Client: My target is a DUF6431 domain-containing protein from Erysipelotrichales. The site mixes charged side chains, hydrophobic ones and exposed backbone across strands, loops and helices. How does a helical minibinder satisfy all of that?

Target: MIIISNDTVYLKKEFTQETYDQALIRVDMKGLECDCGSNGKLVKIGYYQRYYKTSTRKICIQIQRVMCKHCGRTHALFVECMVPSSMLLVTTQIELLRSYYNHRLEEFLMVYPTIERSNAFYVVKNYEKKWSKILKLTGLSLMDEEKKIIKVFIKKYQMQFMQMRSYSKIVSQLRLSEKLS

Starting binder: SKRRRIRLIKMRIAAQERVKREAKAELKENRRKRKRGNTKKLRREARELKATIRDAEGKIRKHKRKLRRVRRE

A model of the two together, with the target as the first chain:
Amino acid sequence: MIIISNDTVYLKKEFTQETYDQALIRVDMKGLECDCGSNGKLVKIGYYQRYYKTSTRKICIQIQRVMCKHCGRTHALFVECMVPSSMLLVTTQIELLRSYYNHRLEEFLMVYPTIERSNAFYVVKNYEKKWSKILKLTGLSLMDEEKKIIKVFIKKYQMQFMQMRSYSKIVSQLRLSEKLS
Amino acid sequence: SKRRRIRLIKMRIAAQERVKREAKAELKENRRKRKRGNTKKLRREARELKATIRDAEGKIRKHKRKLRRVRRE
């Protein structure tokens, strides 16, 4: 998968299909690199659907798939607020975590009726078991600016904050990225 | 307390009823727009609204079951 880093997703408060589409319009497909190292070999091959929970809605996003003409690998194009394997945007998860640690989880849940307490505790558990340690290793804090956290993980470490991965895989990616930079 | 837990469950039910009511109103407007032009964008919106309604209905059922359980304690 490929995560597109740009600022268009921050221009609107709600995430929609239009938000996703606008982020992709600004992408130069010839500038995208495949895992095989080739550049400019990605072609669009279709879409698949994912649902996301906004405050009051469950929205459906058609996500662009691409194929590398050099190696034949396929990739999904995500935009930087999306978290692979999660229905919750990374910005929503940060807001949830901040509310939790400020003892205001119930206020958060009232604003996000699409999110149940069990969903919230799953996010907290993922953070406490893995990502709180990762933040410390990277010199970041949950209280840093949202955009800073997200862009550091996408641009420097080529993963999304709060992505569902094993701790060992996250640390391995951190080490690889440190060697290449 | 038991009383506080009951109040919180009732608030969650009310929030889901609001979500359902608002999504149904939007779906009604979406149906009117689709009669004038059944675009891909409007069809996607309809699917999203229906999914929102189903999700809210499931949560209302779940919370009502929990409310009955807590009242018996």
């Amino acid at each position: 998968m490929i995560i597109i880093s740009n600022d268009t997703v921050y221009l609107k408060k709600e995430f929609t299909q239009e938000t996703y589409d606008q982020a992709l319009i600004r992408v130069d497909m010839k500038g995208l690199e495949c895992d095989c190292g080739s550049n400019g070999k990605l072609v669009k091959i279709g879409y698949y659907q994912r649902y996301y929970k906004t405050s009051t809605r469950k929205i459906c996003i058609q996500i662009q798939r691409v194929m590398c003409k050099h190696c034949g690998r396929t990739h999904a194009l995500f935009v930087e607020c999306m978290v692979p394997s999660s229905m919750l945007l990374v910005t929503t998860q940060i807001e949830l975590l901040r509310s939790y640690y400020n003892h205001r989880l119930e206020e958060f849940l009232m604003v996000y009726p699409t999110i149940e307490r069990s969903n919230a505790f799953y996010v907290v558990k993922n953070y406490e078991k893995k990502w709180s340690k990762i933040l410390k290793l990277t010199g970041l804090s949950l209280m840093d600016e949202e955009k800073k956290i997200i862009k550091v993980f996408i641009k420097k470490y080529q993963m999304q904050f709060m992505q569902m991965r094993s701790y060992s895989k996250i640390v391995s990616q951190l080490r690889l990225s440190e060697k290449l930079s | 307390s038991k009383r506080r837990r009951i109040r919180l469950i009732k608030m969650r039910i009310a929030a889901q009823e609001r979500v359902k009511r608002e999504a149904k109103a939007e779906l009604k407007e979406n149906r009117r727009k689709r009669k004038r032009g059944n675009t891909k964008k409007l069809r996607r919106e309809a699917r999203e609204l229906k999914a929102t309604i189903r999700d809210a209905e499931g949560k209302i059922r779940k919370h009502k079951r929990k409310l009955r359980r807590v009242r018996r304690e």

Consultant: It has to match polar groups with partners while fitting snugly against the nonpolar ones. Every structure and binding effect here comes from computation rather than experiment.

Client: What do E26H, L49M, D55Y and K59R do together in the binder?

Consultant: This mutant scores far below the start. In helix 1, E26 forms a salt bridge with target R57, which histidine is unlikely to keep. In helix 2, L49 and D55 graze target R57 and K58, and K59 hydrogen-bonds to the backbone of target T114. The mutant has no reliable pose, so the cause is unclear.

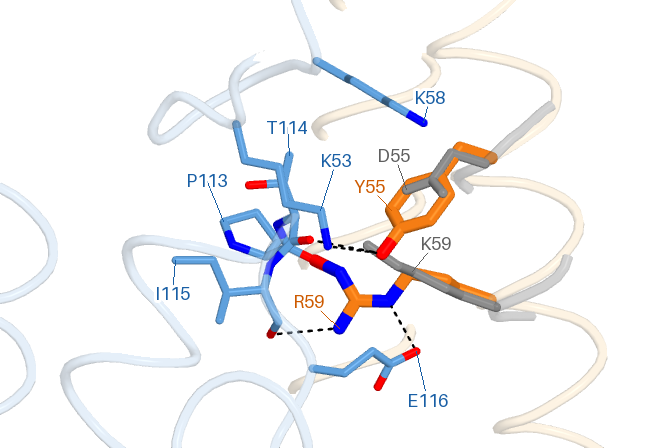
K59R and D55Y near target K53, K58, T114 and E116, with old side chains gray, new ones orange and target residues blue. Throughout, dashed lines are the polar contacts of just the one model drawn; the text goes by what most predictions agree on, which may be fewer bonds.

Client: And L8V with E48Y?

Consultant: The pair is predicted to be strongly deleterious, with no dependable placement. L8 only brushes target E106, while E48 rests on target I59 and hydrogen-bonds to the backbone of C60. A bulky ring may not fit against that strand, though the substitutions aren't separated.

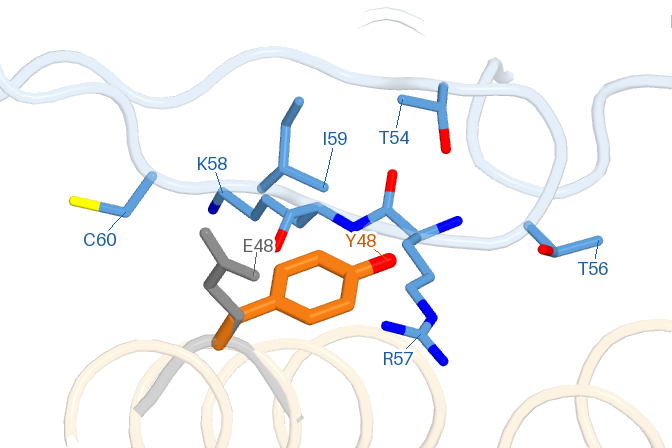
E48Y laid onto the earlier design's pose, near target K58, I59 and C60.

Client: What about R12I alone?

Consultant: The modelled interaction gets much weaker, and the pose becomes uncertain. From helix 1, R12 hydrogen-bonds to the backbone of target L109, P113 and I115 and forms a salt bridge with E116. Isoleucine has neither donors nor charge in its side chain, so it probably removes an anchor.

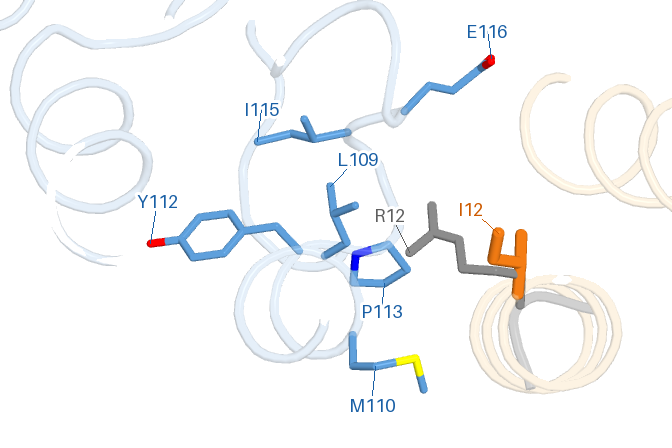
R12I near target L109, P113, I115 and E116.

Client: Suppose we combine Q16M, K41Y, T52Q and D55Q.

Consultant: That is predicted to be very harmful. Binder Q16 and T52 hydrogen-bond to the backbone at target P113 and K58 respectively, while K41 and D55 make only glancing contact. Methionine can't replace the bond from Q16, and glutamine may be too long at 52, but without a credible pose neither can be singled out.

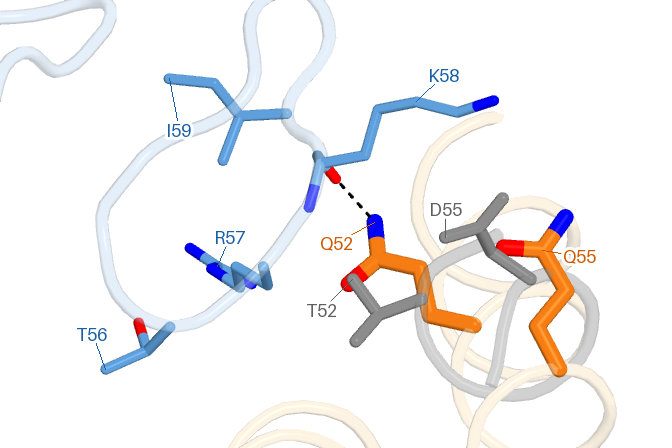
T52Q and D55Q near target R57, K58 and I59.

Client: How does Q16N fare?

Consultant: It scores above the start and becomes the running best. The shorter amide gives up the hydrogen bond and only skims target P113, while binder T52 gains packing on target R57, and binder K59 on target T114. Perhaps the smaller side chain lets helix 2 settle closer.

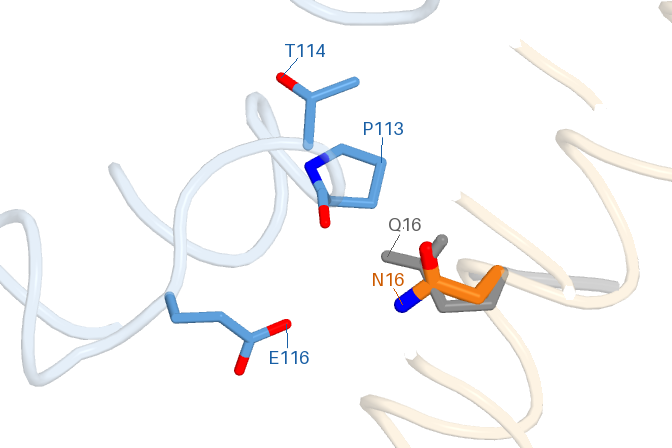
Q16N near target P113, T114 and E116.

Client: Then N16E, at the same position?

Consultant: It scores far below the running best, with no trustworthy pose. Asparagine sits lightly by target P113. Glutamate can't donate a hydrogen bond to a backbone carbonyl, and it brings negative charge toward the loop bearing target E116. Either could explain the loss.

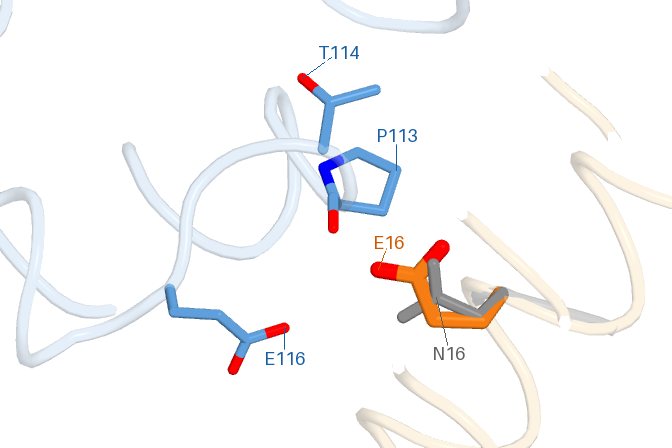
N16E laid onto the earlier design's pose, near target P113, T114 and E116.

Client: What happens with E26D, R44I, R47M and A51I?

Consultant: The set is predicted to be neutral and isn't kept. D26 preserves the salt bridge with target R57, and I51 extends alanine's packing on target Y51 to K58. However, I44 loses arginine's contact with target Q17, and M47 merely grazes target C60. Gains and losses may cancel.

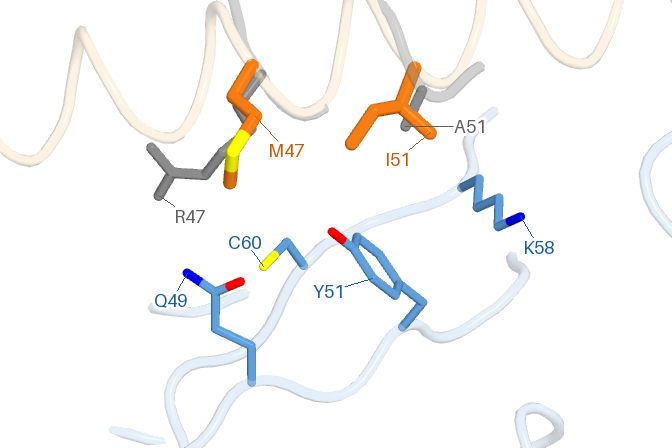
A51I and R47M near target Q49, Y51, K58 and C60.

Client: What does K59A do?

Consultant: It is predicted to be beneficial, and it carries forward. The binder's lysine bonds to the backbone of target T114 and packs on T114 and E116, but also lies near the positive K53. Alanine drops nearly all of this, just brushing E116. The lysine's contacts apparently don't repay the cost of holding it there.

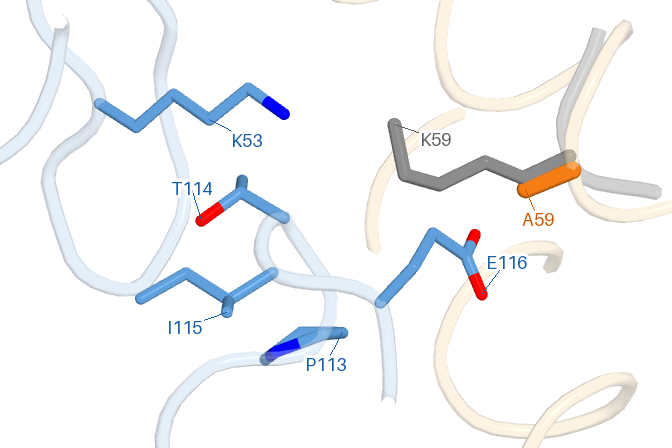
K59A near target K53, T114 and E116.

Client: And A59L from there?

Consultant: The modelled interaction gets weaker, so alanine stays. Leucine adds packing on target T114 and E116, yet binder R12 loses its salt bridge to E116 and binder H63 its hydrogen bond to it. A branched hydrocarbon seems to disturb that carboxylate's polar partners.

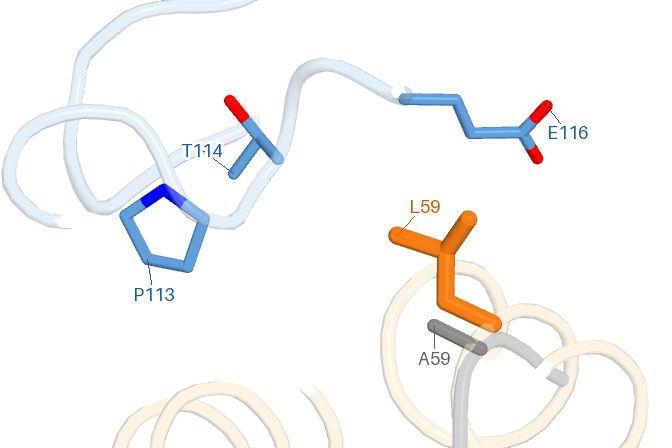
A59L near target P113, T114 and E116.

Client: How about E26D with A59R?

Consultant: This mutant scores above the running best and replaces it. D26 keeps the salt bridge to target R57. Unlike alanine, R59 packs on target T114 and E116 and hydrogen-bonds to the backbone of P113, as binder N16 now does too. Arginine also lies near target K53, so positive charge is evidently tolerable here. Its reach and hydrogen bonding may make the difference, although it isn't isolated from D26. Both substitutions also appear in earlier mutants that bring no gain, so context matters.

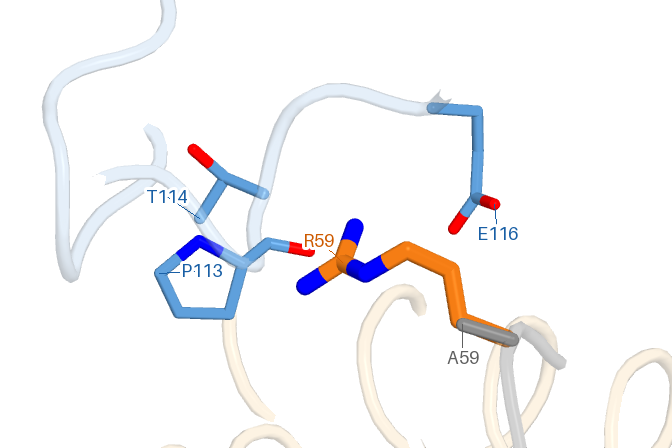
A59R near target P113, T114 and E116.

Client: What if we reverse charges with E48K and R59E?

Consultant: The prediction is strongly deleterious, and no convincing pose remains. Lysine can't accept a backbone hydrogen bond from target C60 as E48 can, and glutamate at 59 would trade arginine's loop contacts for a like charge near target E116. Either or both may be responsible.

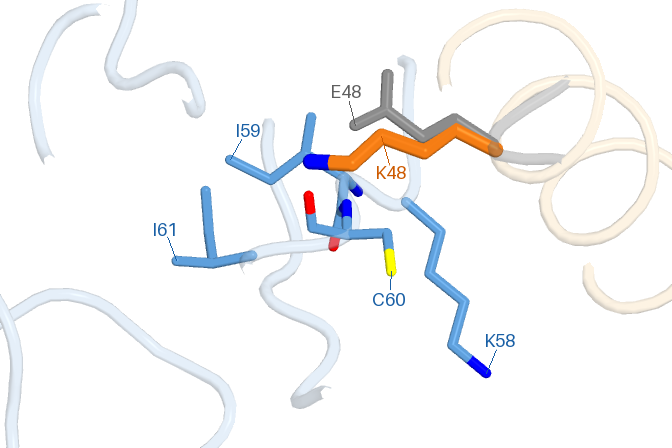
E48K laid onto the earlier design's pose, near target K58, I59 and C60.

Client: And E48L by itself?

Consultant: It is predicted to be harmful. Leucine still packs on target C60 but loses the backbone hydrogen bond and the contact with target I59. Binder N16, R44 and D55 lose contacts too. This suggests that the glutamate holds helix 2 in register on the strand.

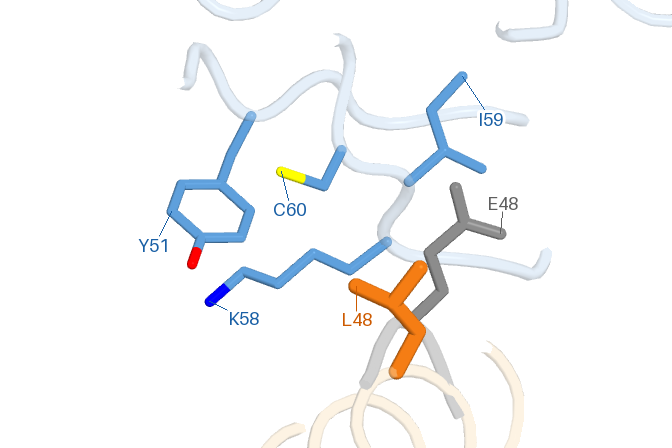
E48L near target Y51, K58, I59 and C60.

Client: What about L8I, V19F, E48D and R59K?

Consultant: Together they score far below the running best, with no reliable pose. L8 is peripheral, but V19 sits on target P113, where phenylalanine may be too large. Aspartate may fall short of the target C60 backbone, and lysine may not reproduce arginine's bond to target P113. These remain untested guesses.

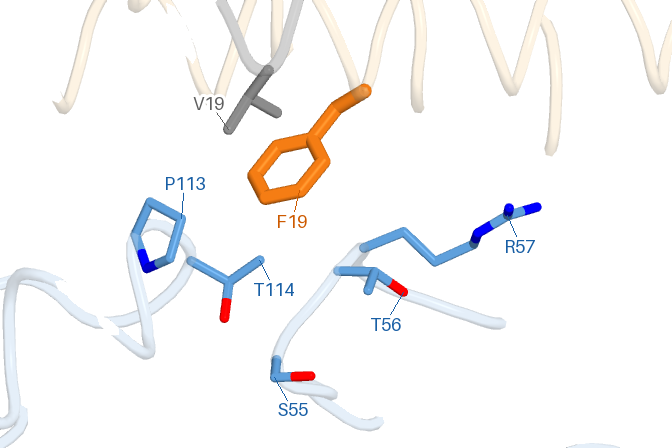
V19F near target T56, R57 and P113.

Client: How do A15L, R47M, K50R and E57R do?

Consultant: The modelled interaction gets stronger, making this the running best. Binder position 15 moves its packing from target P113 to M110, a good hydrophobic match for leucine. M47 packs on target C60, where arginine only brushed Q49. Binder positions 50 and 57 make no lasting contact before or after, and N16 loses its hydrogen bond. The nonpolar packing is a plausible cause, but no single substitution can take the credit.

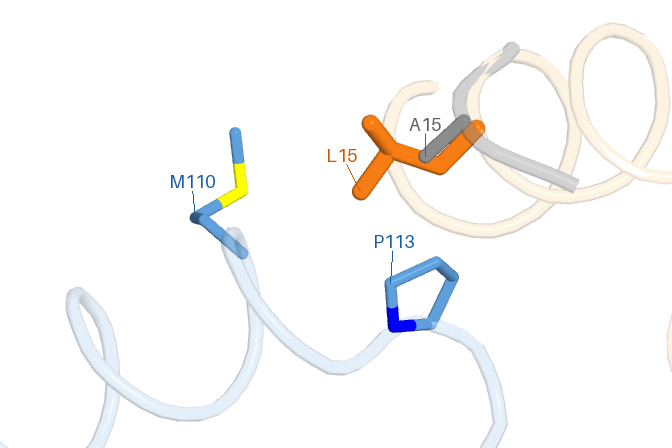
A15L near target M110 and P113.

Client: And L8M with R44M?

Consultant: They are predicted to be harmless but bring no gain, so they aren't kept. Position 8 still only skims target E106, and position 44 exchanges packing on target Q17 for C60 and Q62, apparently an even trade.

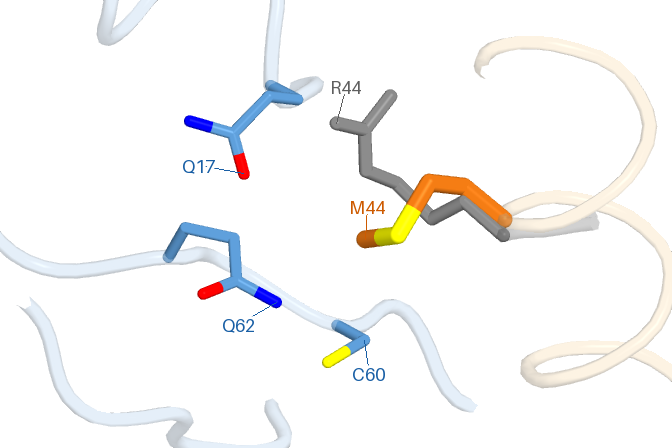
R44M near target Q17, C60 and Q62.

Client: Which design is best overall?

Consultant: The one carrying A15L, Q16N, E26D, R47M, K50R, E57R and K59R. It scores far above the start, and its predicted interface is confident.

Final binder: SKRRRIRLIKMRIALNERVKREAKADLKENRRKRKRGNTKKLRREAMELRATIRDARGRIRKHKRKLRRVRRE

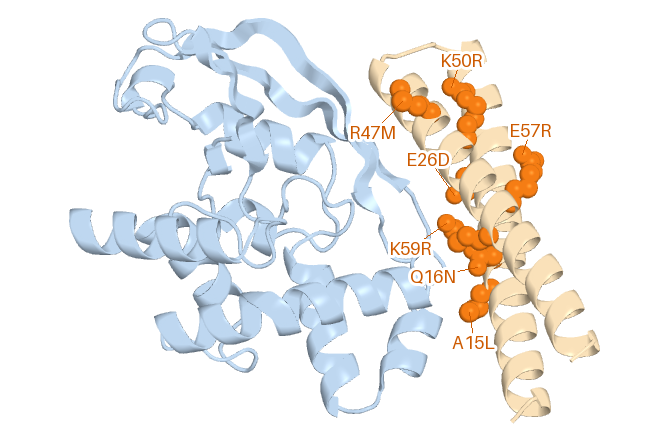
The final complex, with the target pale blue, the binder pale orange and side chains that differ from the start as orange spheres.

Client: So what does this target want from a binder?

Consultant: The predictions favor side chains that hydrogen-bond to its backbone. The clearest cases are binder R12, on target L109, P113 and I115, and binder E48, on target C60, with T52 bonding alongside at target K58. They also favor a small neutral amide at 16 and, less certainly, arginine at 59, which joins H63 at target E116.

Around these, the best model has acidic D26 and D55 paired with target R57 and K58, and nonpolar packing from M11 and L15 on target M110, V19 on P113 and M47 on C60. Binder positions 8 and 44 look more permissive. The predictions disfavor swapping R12 or E48 for a hydrocarbon, placing glutamate at 16, or setting leucine at 59 against the target's E116.